The binder, an antibody Fv, covered a surface of a Treponema VanZ-like domain-containing protein formed mainly by two stretches of loop and adjoining helix. One was rich in proline and carried a lysine; the other ran from hydrophobic residues through a glycine to an aspartate. Nothing was tested at the bench: all structures and effects on binding were model predictions.

Target: MISEKFVTYSMRCMSIGIAVAIFLLSAQSKLPIPPSISFPGLDKLLHACAFSGLAFALSFWFSADAWSAKPLKYAMFVCCIAACYGVSDEIHQIFVPGRDASIYDWFADCTGAVLAVTFRVGLMKFRSR

Starting design: VH: QVQLVQSGAEVKKPGASVKVSCKASGYTKINYQINWVRQAPGQGLEWMGWILNLPGLTDYAQKVQGRVTMTADTSTSTAYMDLRSLRSDDTAVYYCARTRSYRGYSIMDVWGQGTTVTVSS VL: DIVMTQTPLSLSVTPGQPASISCKSSQSLLHYGYPGNLYWYLQKPGQPPQLLIYEGIMRFSGVPDRFSGSGSGTDFTLKISRVEAEDVGIYYCMQDKELPPTFGQGTKVEIK

The two are predicted to dock like this:
């Protein structure tokens, strides 16, 4: 009982925390990890993972009842919010020396968001069983 | 296959101005960073400044602050460096070099061929 | 400004022998605790500089594996395991930890 409210508020706080973290990391010219472990496509993977986390946490701003009643509607809302934030993130990177704005980064963002809302819908289906 | 092609050599008198161009080809991105680096005869490399093309943001080396203006024309993918009040110690080869993100890190990977500017009385 | 000091300033190497170039910075170039913010360039005669090593240790695309970079916060080394004729030129280290980016004086490498 209290764990559902705790999870909801924790995820809402996490959505804000992830959004702030994305902004701060995008303000940096270089990744904060050792370059020796970097590989082609790591930046796309990081975008997808970050936006999956963001979109999943954002999904808790809509109730479980809302998701059960109209899963496509709320999936579309969450993906739209994440996609708009992804656009703002790419615009921000135009002002950061050493960073590239890229439509492919935005595609990775959208992919991450879609995976997250798909998982959210699947989680609701398993819970209703 | 990104290339930077610079304008031709210039001979100027002290007190004149020079405007060097750097045209980018093969770009697939809307934003890019161009650095300007010069090399006096027989000397090392000296960074002069950079420009972010899309917003037009610049940062200049203190040694040339007040004498240099860097601009970019996004429609032609061309960056410009205008150096005024030329002195004989401005005689150098002037390079443009792009900075890009490579595997999450900043690199200067593509350089123009260089533009020789000679300042003599 | 961060001062970059290269040694030696000139190096004559028998073909096929190793070469080593040192670069010292006046300030730490660590990137989140790792060696970084340092680059190695080769300027062949009559050419613009070309990138060899980025972030102190990483070989750029297309650079032969006989080139390797190593370093700590202030001491960096470029090694060429077997010097070839095409490796002749002036080698520069550069830092981008803070503005302005600064270069070492250069190390001229030639074949004897």
């Amino acid at each position: 009982m209290i764990s559902e409210k705790f999870v909801t508020y924790s995820m809402r706080c996490m959505s804000i925390g992830i959004a702030v973290a994305i902004f701060l990391l995008s303000a940096q010219s270089k990744l904060p990890i050792p370059p020796s472990i970097s590989f082609p496509g790591l930046d796309k993977l990081l975008h997808a993972c970050a936006f999956s986390g963001l979109a999943f946490a954002l999904s808790f701003w809509f109730s479980a009842d809302a998701w059960s009643a109209k899963p496509l509607k709320y999936a579309m809302f969450v993906c739209c919010i994440a996609a708009c934030y992804g656009v703002s993130d790419e615009i921000h990177q135009i002002f950061v020396p050493g960073r590239d704005a890229s439509i492919y980064d935005w595609f990775a963002d959208c992919t991450g968001a879609v995976l997250a809302v798909t998982f959210r819908v699947g989680l609701m289906k398993f819970r209703s069983r | 296959q990104v290339q930077l092609v610079q304008s031709g050599a210039e001979v100027k008198k002290p007190g004149a101005s020079v405007k060097v161009s750097c045209k980018a080809s093969g770009y697939t991105k809307i934003n890019y960073q161009i650095n300007w680096v010069r090399q006096a005869p027989g000397q090392g490399l000296e960074w002069m400044g950079w420009i972010l093309n899309l917003p037009g943001l610049t940062d200049y080396a203190q040694k040339v602050q007040g004498r240099v203006t860097m601009t970019a024309d996004t429609s032609t993918s061309t960056a410009y460096m205008d150096l005024r009040s030329l002195r004989s110690d401005d005689t150098a080869v002037y390079y443009c070099a792009r900075t890009r993100s490579y595997r999450g890190y900043s690199i200067m990977d593509v350089w123009g061929q260089g533009t020789t500017v000679t300042v003599s009385s | 400004d961060i001062v970059m000091t290269q040694t030696p300033l000139s190096l004559s190497v028998t073909p096929g022998q190793p070469a080593s170039i040192s670069c010292k910075s006046s300030q730490s170039l660590l990137h989140y605790g790792y060696p970084g913010n340092l680059y190695w360039y080769l300027q062949k005669p009559g050419q613009p500089p070309q990138l060899l090593i980025y972030e102190g240790i990483m070989r750029f695309s297309g650079v032969p594996d006989r080139f390797s970079g190593s370093g700590s916060g202030t001491d960096f080394t470029l090694k060429i395991s077997r010097v070839e004729a095409e490796d002749v030129g002036i080698y520069y280290c550069m830092q981008d930890k803070e503005l302005p980016p600064t270069f070492g004086q250069g190390t001229k490498v030639e074949i004897k």

H: and L: mark the binder's heavy and light chains, and target residues have no prefix. Numbering is sequential along each chain and follows no antibody scheme.

The first variant, H:G104→N in CDR-H3, ranked far worse than the start. The glycine had made a backbone-to-backbone hydrogen bond with L31, and with asparagine the complex could not be placed reliably. Such a close approach of the main chains probably left little room for a side chain.

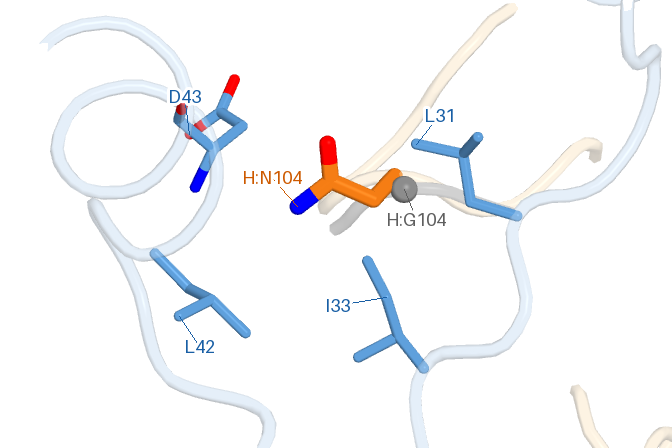
H:G104→N, with the old side chain in gray, the new one in orange, and target residues L31, I33, L42 and D43 in blue. Each close-up shows one of several predicted models, with close polar atoms joined by dashes; the description keeps to bonds found in a majority of the models.

With H:K29→Y in CDR-H1, predicted binding was essentially unchanged, and the starting design was retained. Lysine had lain against D100 and formed a salt bridge with it. Tyrosine kept the packing without the charge pair, while H:P55 lost contact with I94. The salt bridge itself therefore seemed dispensable.

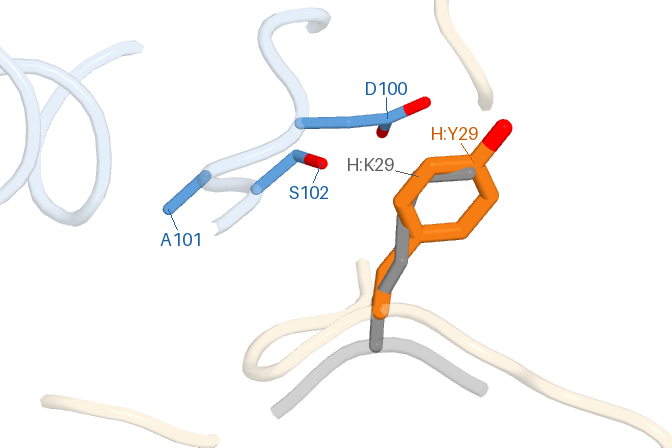
H:K29→Y beside D100, A101 and S102.

L:Y32→G in CDR-L1 scored far below the start. The tyrosine had rested on P32, and without it no dependable binding mode emerged. Aromatic rings pair well with proline, so removing this one plausibly cost an anchor as well as loosening the loop.

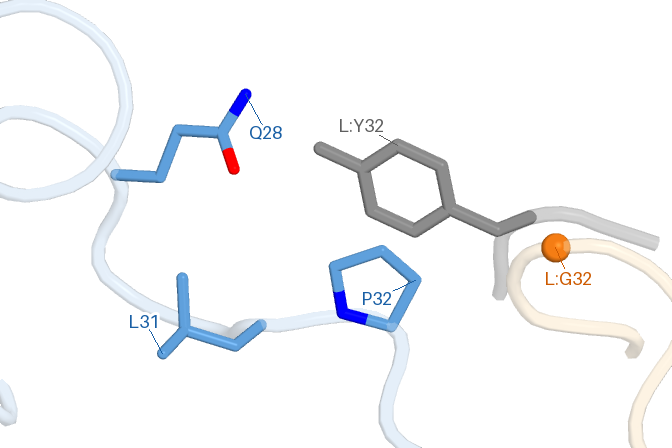
L:Y32→G with Q28, L31 and P32.

H:T99→S, at the base of CDR-H3, was predicted to be very harmful. Threonine had only grazed G98, yet the serine variant had no trustworthy pose. That marginal contact did not explain the loss; the threonine methyl may have helped support the loop.

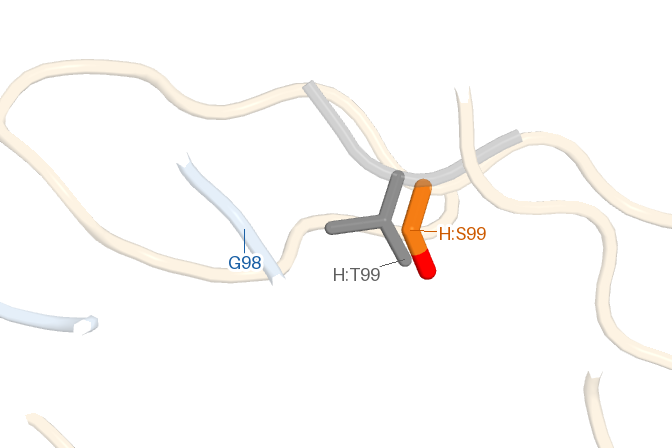
H:T99→S near G98.

The CDR-H1 mutation H:Q33→E reduced predicted binding. Like glutamine, glutamate lay against P97 and was assigned a hydrogen bond to the G98 backbone, but H:P55 parted from I94 and L:M58 from S36. A partly buried charge was probably less suitable here than a neutral amide.

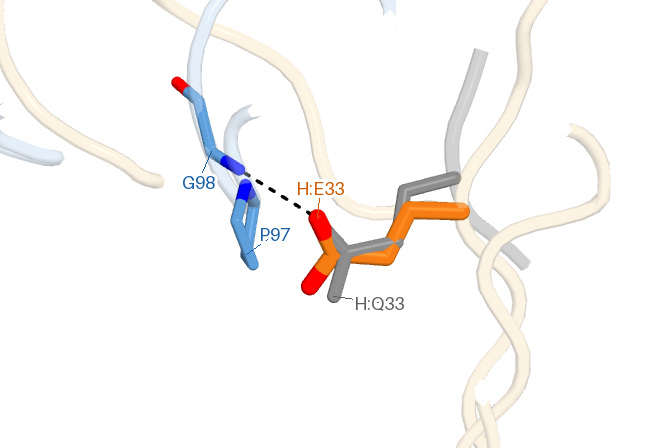
H:Q33→E beside P97 and G98.

The variant with L:Y34→G in CDR-L1 was expected to be a much weaker binder than the start. Its tyrosine had covered P34, and glycine left the binding geometry uncertain. This suggested that the proline-rich stretch needed aromatic cover here too.

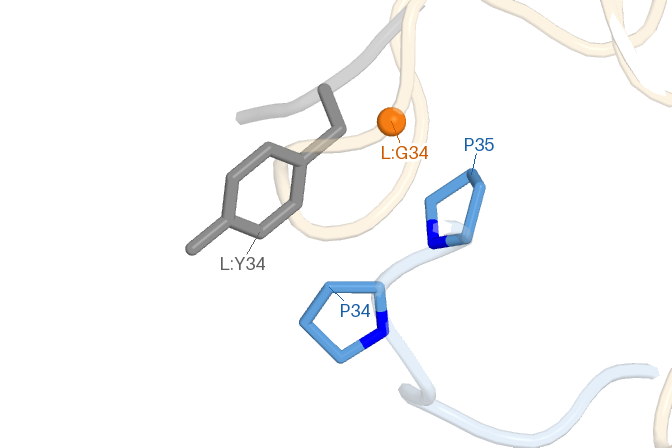
L:Y34→G with target P34 and P35.

H:T99→N ranked worse than the start. Asparagine brushed G98 much as threonine had, but H:L54 and H:P55 came away from I94, and H:S106 lost its hydrogen bond to the S29 backbone. Together with the serine result, this hinted that threonine's branched shape helped position the surrounding loops.

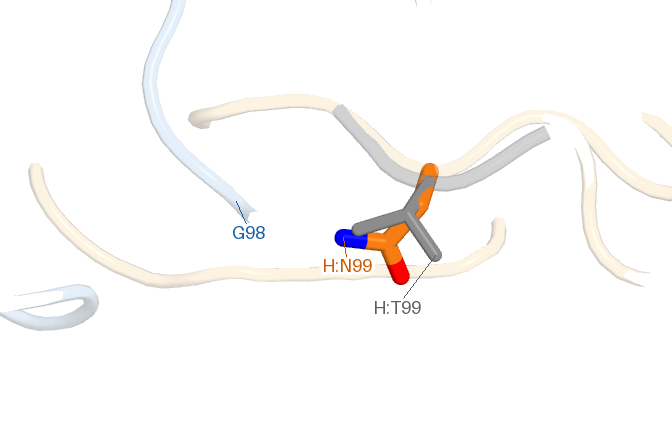
H:T99→N near G98.

Predicted binding fell sharply with H:L52→V in CDR-H2. Leucine had reached F95 and P97, whereas valine merely skimmed I94. H:N31, H:L54 and H:P55 also lost their packing against I94. The shorter side chain apparently failed to span this hydrophobic patch and unsettled its neighbors.

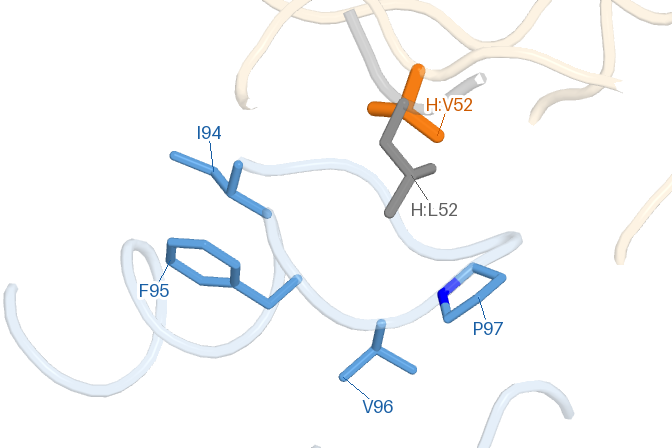
H:L52→V with I94, F95, V96 and P97.

H:R103→G in CDR-H3 scored above the start and became the best design so far. Arginine's contact with P40 disappeared, but the hydrogen bond from this position's backbone to S38 survived. H:Y102 took over P40, and H:Y105 settled against I33 and S38. In exchange, packing was lost between H:S101 and D100, H:Y105 and L31, and L:E55 and P35. Glycine probably let the loop seat its aromatic residues more favorably.

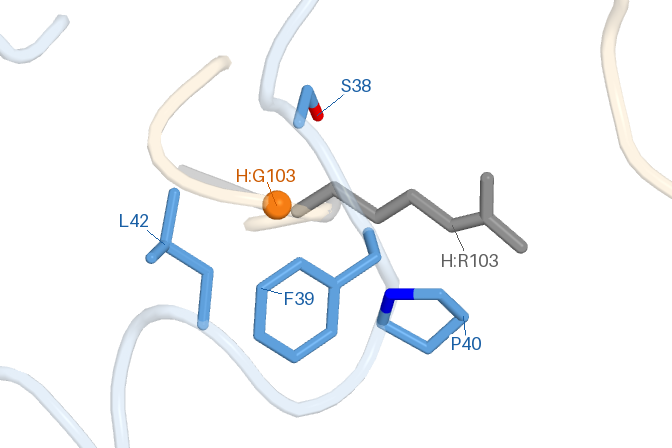
H:R103→G beside S38, F39, P40 and L42.

Added to that design, H:Y105→F in CDR-H3 was predicted to be helpful, making the double mutant the best design so far. Phenylalanine kept the ring's contacts with K30, I33, P35 and S38 while giving up the hydrogen bond to the I33 backbone. L:E55 regained P35 and L:I57 met S36, although L:Y34 left I33. In this largely nonpolar niche, the hydroxyl's bond may not have repaid the cost of shedding water.

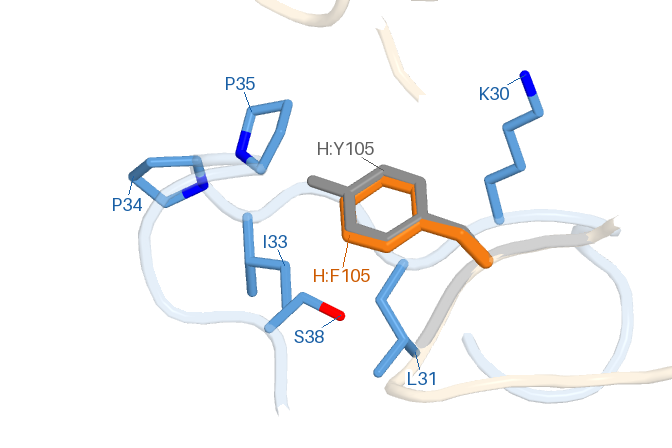
H:Y105→F among target K30, L31, I33, P34, P35 and S38.

L:Y34→G, now made in the double mutant, ranked far worse than that design. Tyrosine had spanned P34 and P35, while glycine scarcely reached P35. The L:D96 backbone gained a hydrogen bond to K30, but H:Q33 lost P97, H:F105 lost K30, and H:S101 no longer bonded to D43. The ring thus appeared to steady the wider interface.

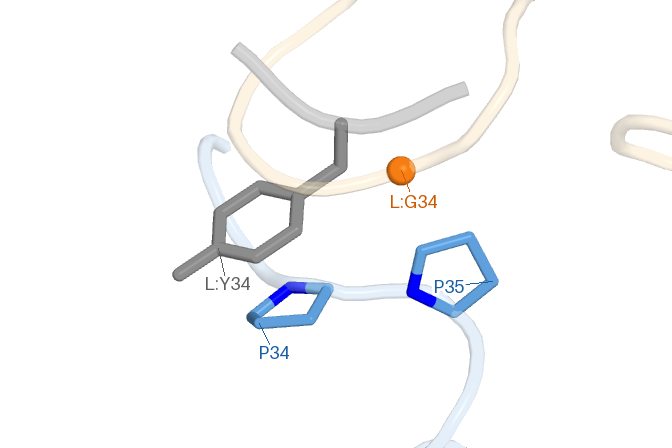
L:Y34→G beside target P34 and P35.

At the next CDR-L1 position, L:P35→W was predicted to be harmful. Both proline and tryptophan made only glancing contact with the target's P35, and L:Y34 gained contact with I33. The contacts offered no clear cause, though proline's rigidity may have helped shape the loop.

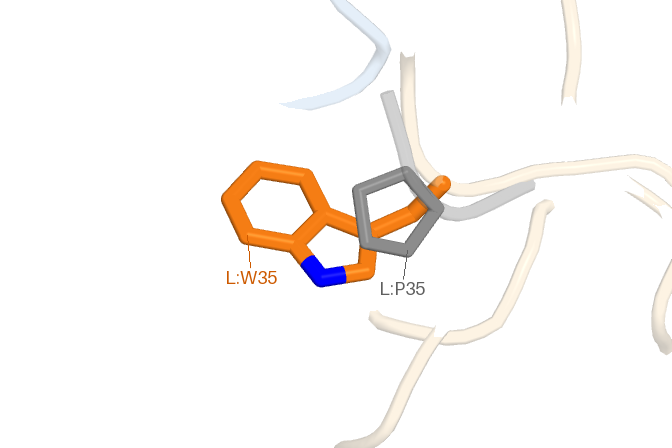
L:P35→W, with no target residue near enough to be drawn.

H:G103→Y scored below the best design so far. Tyrosine preserved the backbone bond to S38 and added packing against F39 and P40, but H:Y102 lost P40. H:S101 traded its hydrogen bond to D43 for contact with D100, and L:Y34 shifted from P35 to I33. As with arginine, a large side chain here seemed to compete with H:Y102 for the same proline.

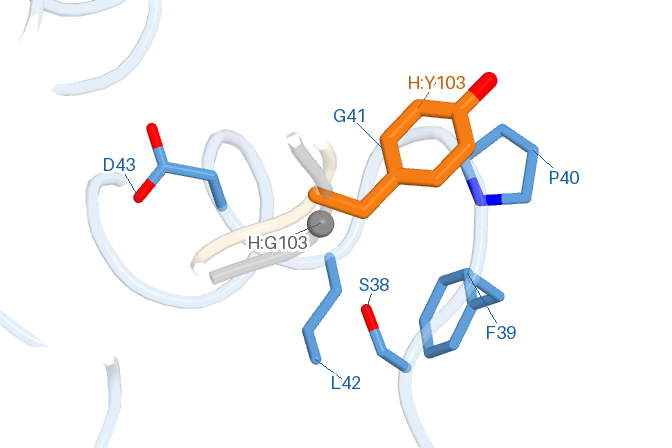
H:G103→Y with S38, F39, P40, G41, L42 and D43.

The CDR-L2 mutation L:E55→F was expected to give a weaker binder than the double mutant. Phenylalanine stayed against P35 but lost glutamate's packing and salt bridge with K30. H:P55 gained I94 and L:Y34 gained I33, while L:Y32 lost its hydrogen bond to Q28, L:Y54 its packing with S38, and L:I57 its contact with S36. A nonpolar ring was probably a poor substitute for a countercharge to the enclosed lysine.

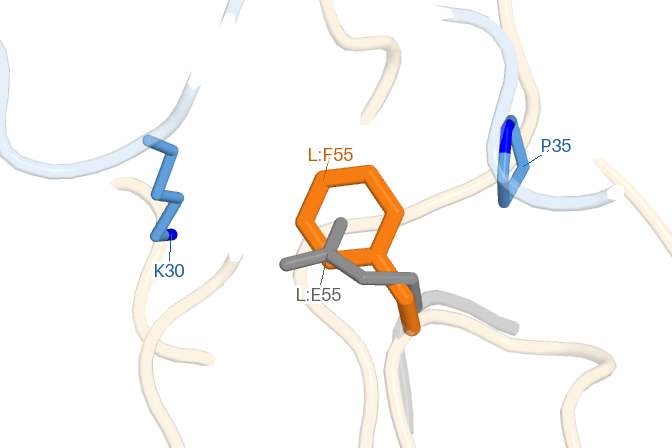
L:E55→F beside target K30 and P35.

H:K29→F greatly reduced predicted binding relative to the double mutant. Lysine's packing and salt bridge with D100 vanished, and phenylalanine found no lasting partner. H:N31 also lost I94, H:Q33 lost P97, and H:S101 lost its bond to D43. Since tyrosine had been tolerated, a polar tip may have mattered more than charge, although the two rings were tried in different backgrounds.

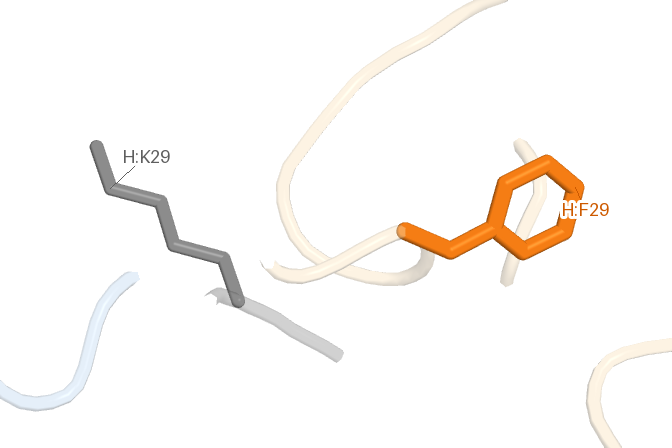
H:K29→F, with the old binder laid onto the new pose and no target residue near enough to be drawn.

The best design overall carried H:R103→G and H:Y105→F. It ranked far better than the start, and its interface was predicted with moderate confidence.

Final design: VH: QVQLVQSGAEVKKPGASVKVSCKASGYTKINYQINWVRQAPGQGLEWMGWILNLPGLTDYAQKVQGRVTMTADTSTSTAYMDLRSLRSDDTAVYYCARTRSYGGFSIMDVWGQGTTVTVSS VL: DIVMTQTPLSLSVTPGQPASISCKSSQSLLHYGYPGNLYWYLQKPGQPPQLLIYEGIMRFSGVPDRFSGSGSGTDFTLKISRVEAEDVGIYYCMQDKELPPTFGQGTKVEIK

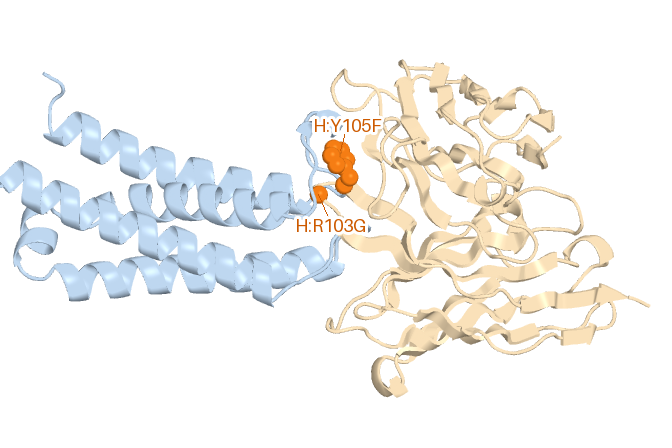
The whole final complex, with the target in pale blue, the binder in pale orange, and side chains that differ from the start as orange spheres.

On the proline-rich stretch, the predictions favored aromatic cover: L:Y32 on P32, L:Y34 on P34 and P35, H:Y102 on P40, and phenylalanine over tyrosine at H:105. They favored an acid at L:55, which surrounded K30 together with L:D96, L:N37 and L:Y39. CDR-H3 did best with glycine at H:103 and H:104, where the backbone made the hydrogen bonds.

On the other stretch, they favored leucine's reach at H:52, a neutral amide at H:33 beside P97 and G98, and a long, polar-tipped residue at H:29 against D100. They disfavored stripping the CDR-L1 rings, adding bulk at the CDR-H3 glycines, and putting phenylalanine in place of the charged residues at H:29 or L:55. H:T99 and L:P35 were also better kept than replaced in the ways tried, despite hardly touching the target.